# Nanobody edits at a helical site on an antirestriction protein

This site on an antirestriction protein posed a problem of mixed chemistry. Its largely helical surface placed aromatic and aliphatic side chains beside charged groups, including an aspartate at the end of the chain. A binder had to cover the nonpolar parts without leaving buried charges unpaired. All structures and outcomes here were predicted by a structure model, and none was tested experimentally.

Target sequence: MKQTFGQVFNTHPLLETHFYNMADRVSGGDYKGGSWNDSEPSEGVLYAKLNSPQEKIKATNPAAYVETEVSTDAFSIVVNLYFWSDLSFQLTGELKELAIKRFHALRDWAVNEHPDAGDIYQLTD

Starting nanobody: DVQLVESGGGLVNPGGSLRLSCAASGRTFRIHAMGWFRQAPGKEREFVVAISRLGRTKDAVSLEGRFTISRDNAKNTVYLQINSLRPEDTAVYYCASSEGIPGFGYYKPSRYDYWGQGTLVTVSS

Residues were numbered sequentially along each chain, without an antibody scheme. All edits were in the nanobody, and target residues are marked as such. Each variant was made from, and compared with, the current lead, initially the starting nanobody.

## CDR3 and CDR1 against the helices

F104L shortened a CDR3 residue that lay against target R25, V26, P62 and Y82. The variant scored far above the starting design and became the current lead. L104 rested on target P62 and A63, while R56 and K58 gained hydrogen bonds to target Q122 and the A63 backbone, respectively. Some contacts disappeared, including a salt bridge from R111 to target D86. The smaller side chain probably let the loops settle more comfortably.

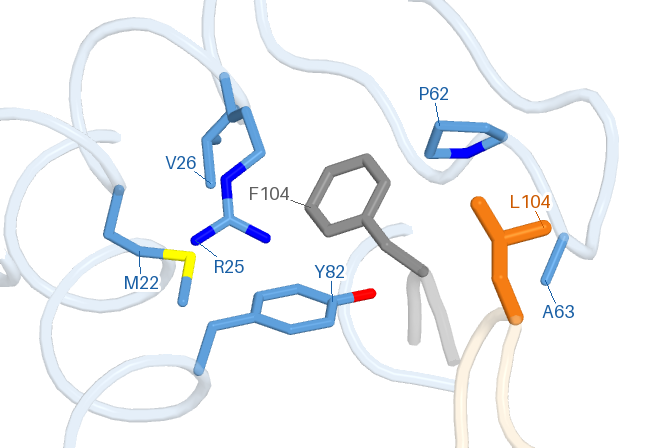
F104L is shown near target R25, V26, P62, A63 and Y82, with the old side chain gray, the new one orange and target residues blue. Here and below, any dashes link polar atoms that lie close in one sampled model; the discussion ignores those that don't recur across predictions.

H32I/A33L changed two CDR1 residues. H32 had hydrogen-bonded to target R107 and the T124 backbone and touched D125, whereas A33 had no lasting contact. The variant scored level with the current lead and was not kept. I32 lay against target F103, R107 and D125, and L33 stayed off the target. Nonpolar contact may have roughly offset the lost hydrogen bonds.

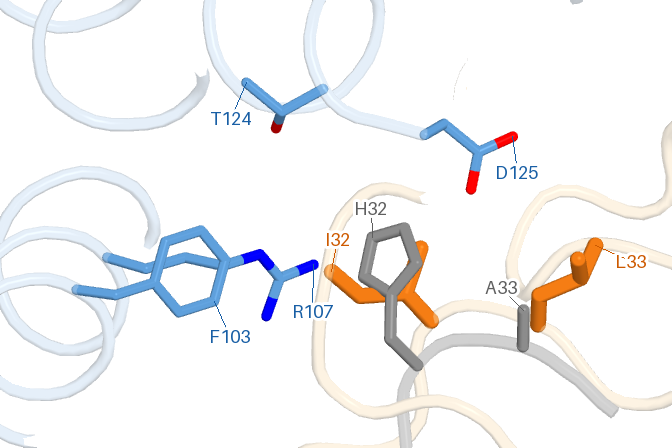
H32I/A33L is shown with target F103, R107, T124 and D125.

F29S removed a CDR1 aromatic ring that had no consistent target contact. The result was essentially unchanged, and the current lead stayed. S29 only grazed target R107, suggesting that this position contributed little directly.

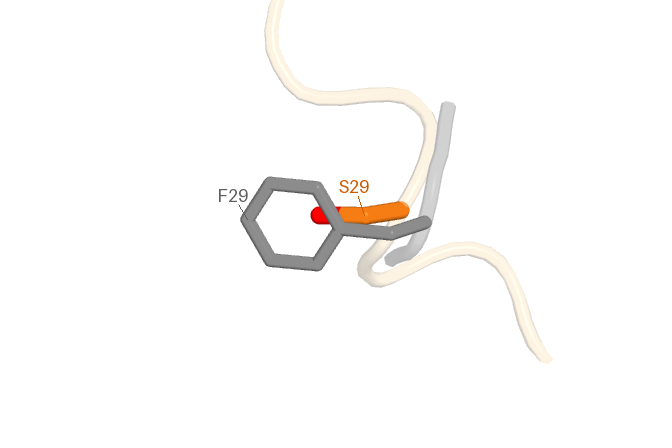
F29S is shown, with no target residue close enough to be drawn.

R111L replaced a CDR3 arginine that leaned on target F89. This variant scored below the current lead. Leucine still met the same ring, so the contacts did not explain the drop. Arginine's charge may have suited the neighborhood of target D86 even without a steady salt bridge.

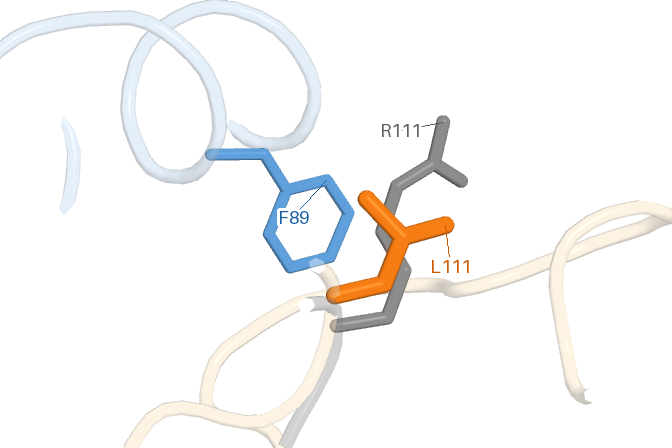
R111L is shown beside target F89.

G103A/R111D reversed that charge and added a methyl group to a CDR3 glycine that brushed target A63. The pair scored far below the current lead, and the model could not place the nanobody reliably. Repulsion between D111 and target D86 was plausible, although G103A could also have contributed.

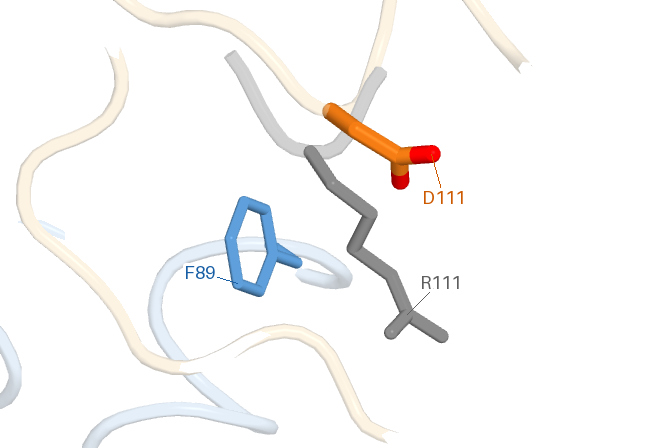
R111D is shown beside target F89.

F29S/H32L revisited the noncontacting F29 and the histidine bonded to target R107 and T124. It scored above the current lead and replaced it. L32 nestled against target F103 and R107, S29 made no lasting contact, and the backbone of E99 in CDR3 gained a hydrogen bond to target H104. Since F29S alone had been neutral, leucine was the likelier cause, perhaps by fitting the ring and the arginine's aliphatic stem. The earlier isoleucine had brought no gain, but had been paired with A33L.

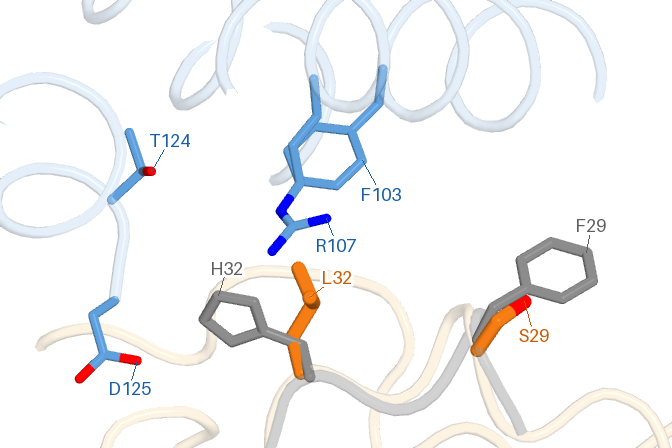
F29S/H32L is shown with target F103, R107, T124 and D125.

## The target's C-terminus and its surroundings

S52W enlarged a CDR2 serine that touched and hydrogen-bonded to target D125. The variant scored about even with the current lead and was set aside. W52 kept the contact without the bond. R56 exchanged its bond to target Q122 for bonds to the A63 and D125 backbones, which may have compensated.

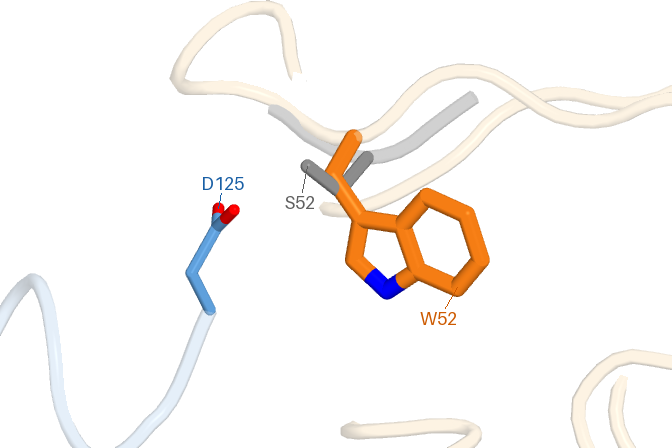
S52W is shown beside target D125.

I101Y altered a CDR3 residue seated among target Y82, S85, F103 and T124, with a backbone hydrogen bond to S85. It scored far below the current lead. Y101 retained that bond, reached target L81 and added hydrogen bonds to T124, so lost contacts offered little explanation. The larger, polar-tipped ring may have strained a pocket better suited to isoleucine.

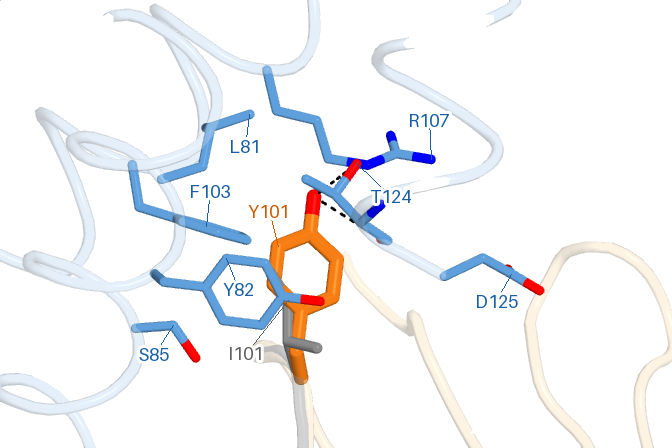
I101Y is shown among target L81, Y82, S85, F103 and T124.

R56L/R111Y removed two arginines. R56 in CDR2 had touched target A64, hydrogen-bonded to Q122 and formed a salt bridge with D125, while R111 lay on target F89. The variant scored far below the current lead, with no dependable binding arrangement. Leucine could not replace the polar bonds of R56, but removing R111 had already proved costly, so either edit could have been responsible.

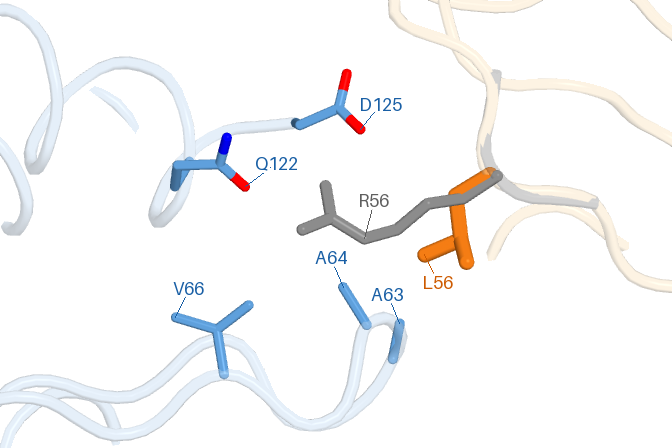
R56L, laid onto the earlier design's pose, is shown near target A64, Q122 and D125.

L32D/S52N changed the leucine against target F103 and R107 and the serine bonded to target D125. This combination also scored far below the current lead, and its placement was uncertain. Although aspartate might have paired with target R107, it would have brought charge beside a nonpolar ring and near the acidic terminus. The effect of S52N was not separable.

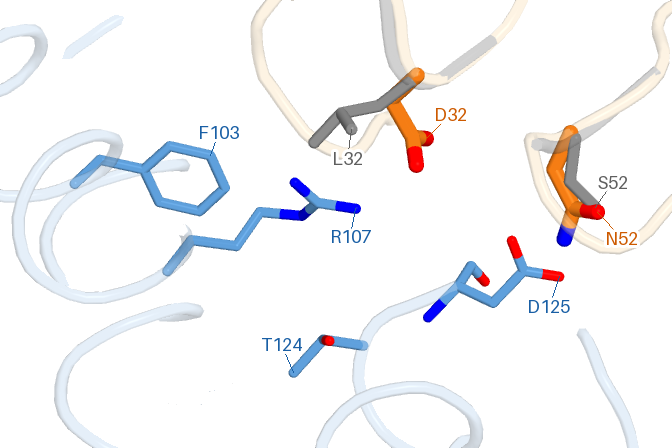
L32D/S52N, laid onto the earlier design's pose, is shown with target F103, R107, T124 and D125.

L54M changed a CDR2 residue that covered target Y121, Q122 and D125 and bonded to D125 through its backbone. It scored neither above nor below the current lead, which was retained. M54 preserved those contacts, though R56 lost its bond to target Q122. A flexible nonpolar chain apparently served as well as leucine.

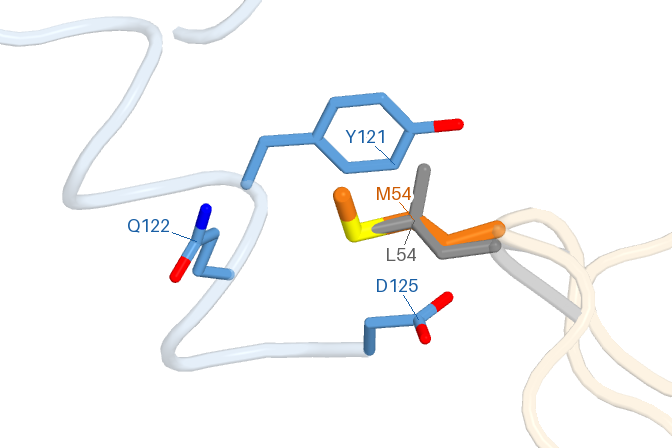
L54M is shown against target Y121, Q122 and D125.

## Loop positions on either side of the central pocket

R30K/L54I made conservative changes to the CDR1 arginine touching target H104 and the leucine over target Y121, Q122 and D125. The variant scored far below the current lead. No trustworthy complex emerged, leaving no contacts to explain the result or to distinguish the two edits.

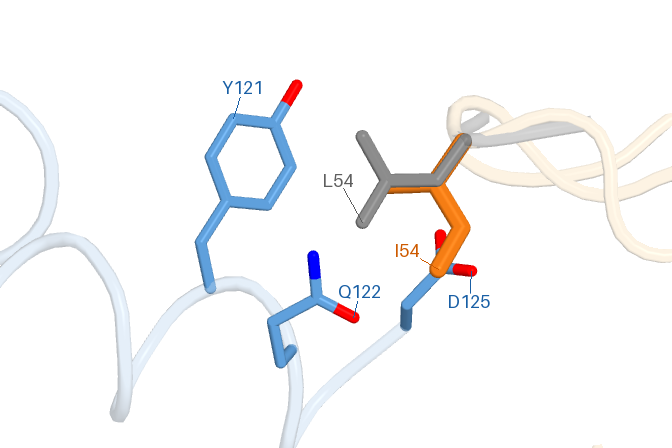
L54I, laid onto the earlier design's pose, is shown near target Y121, Q122 and D125.

R30G/G103P removed the side chain touching target H104 and stiffened the CDR3 position that skimmed target A63. It scored on a par with the current lead and was not carried forward. G30 had no lasting contact, while P103 met target N61, Y82, T124 and D125. L104 moved from target P62 and A63 to Y82, and E99 lost its bond to target H104. Gains and losses appeared to cancel.

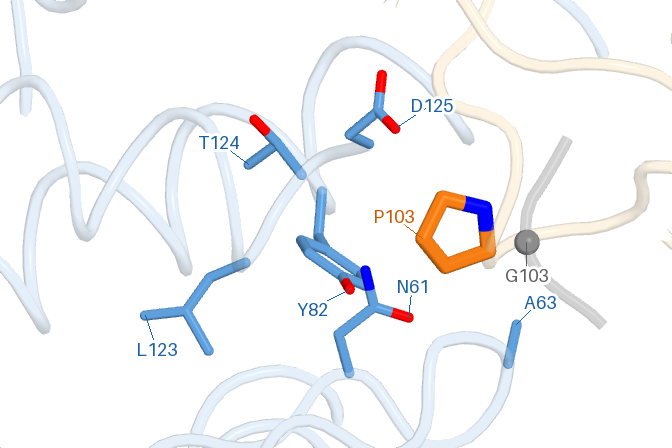
G103P is shown with target N61, A63, Y82, T124 and D125.

R30Y/L54V again changed the residues facing target H104 and the Y121, Q122 and D125 patch. The variant scored above the current lead and took its place. Y30 lay across target I100 and H104, with a backbone hydrogen bond to H104. V54 gave up target Q122 but kept Y121 and D125. Salt bridges appeared from R27 to target E97 and from D113 to target K96, and E99 reached target I100. Broader coverage of this helix probably helped, though neither edit was tested alone.

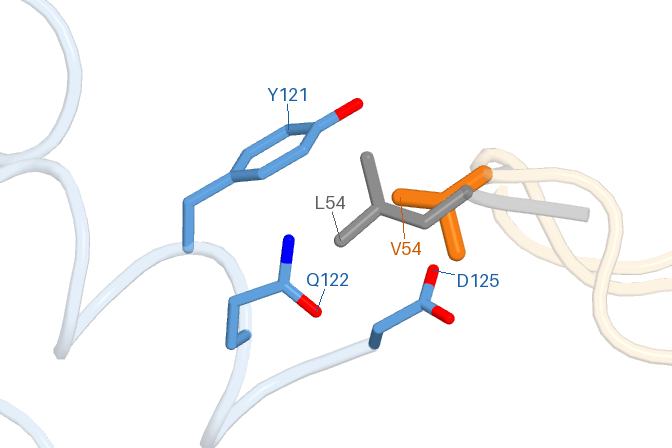
L54V is shown near target Y121, Q122 and D125.

Y30R/A33L replaced the tyrosine on target I100 and H104 and enlarged the noncontacting A33. It scored far below the current lead and was dropped. R30 touched only target H104, and L33 remained off the target. R27 lost its salt bridge and E99 its contacts with that helix, although R111 regained its bridge to target D86. These losses suggested a role for tyrosine, but A33L could have shared the blame.

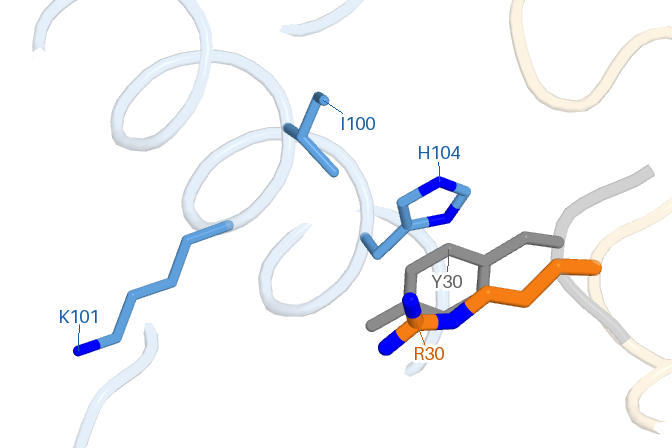
Y30R is shown near target I100, K101 and H104.

## The resulting interface

The best design carried F29S/R30Y/H32L/L54V/F104L. It scored far above the start and had a confidently predicted interface.

Final nanobody: DVQLVESGGGLVNPGGSLRLSCAASGRTSYILAMGWFRQAPGKEREFVVAISRVGRTKDAVSLEGRFTISRDNAKNTVYLQINSLRPEDTAVYYCASSEGIPGLGYYKPSRYDYWGQGTLVTVSS

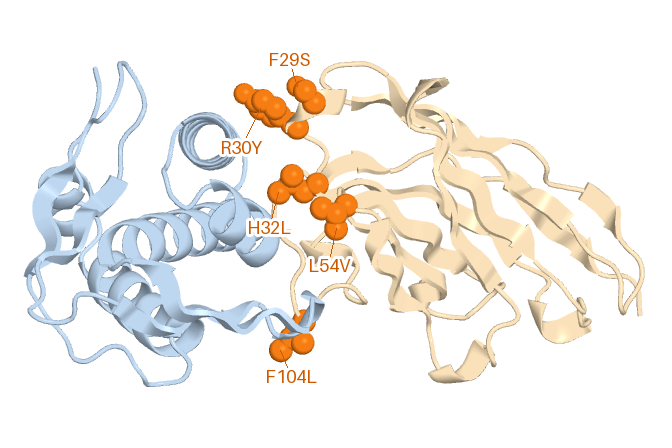
The final complex is shown with the target pale blue, the nanobody pale orange and side chains that differ from the start as orange spheres.

The predictions favored aliphatic side chains at the center: I101 among target Y82, F103 and T124, L104 on target P62 and A63, and L32 against target F103 and R107. They favored Y30 over target I100 and H104 together with V54 on target Y121, flanked by salt bridges from R27 and D113. Target D125 was held by the charge of R56, the backbones of R53 and V54, and a dispensable hydrogen bond from S52. Arginine was preferred at 111, beside target F89.

The predictions argued against tyrosine at 101, phenylalanine at 104 and leucine at 111. On the weaker evidence of paired edits, they also discouraged acidic residues at 32 or 111, loss of R56, and the R30K/L54I combination.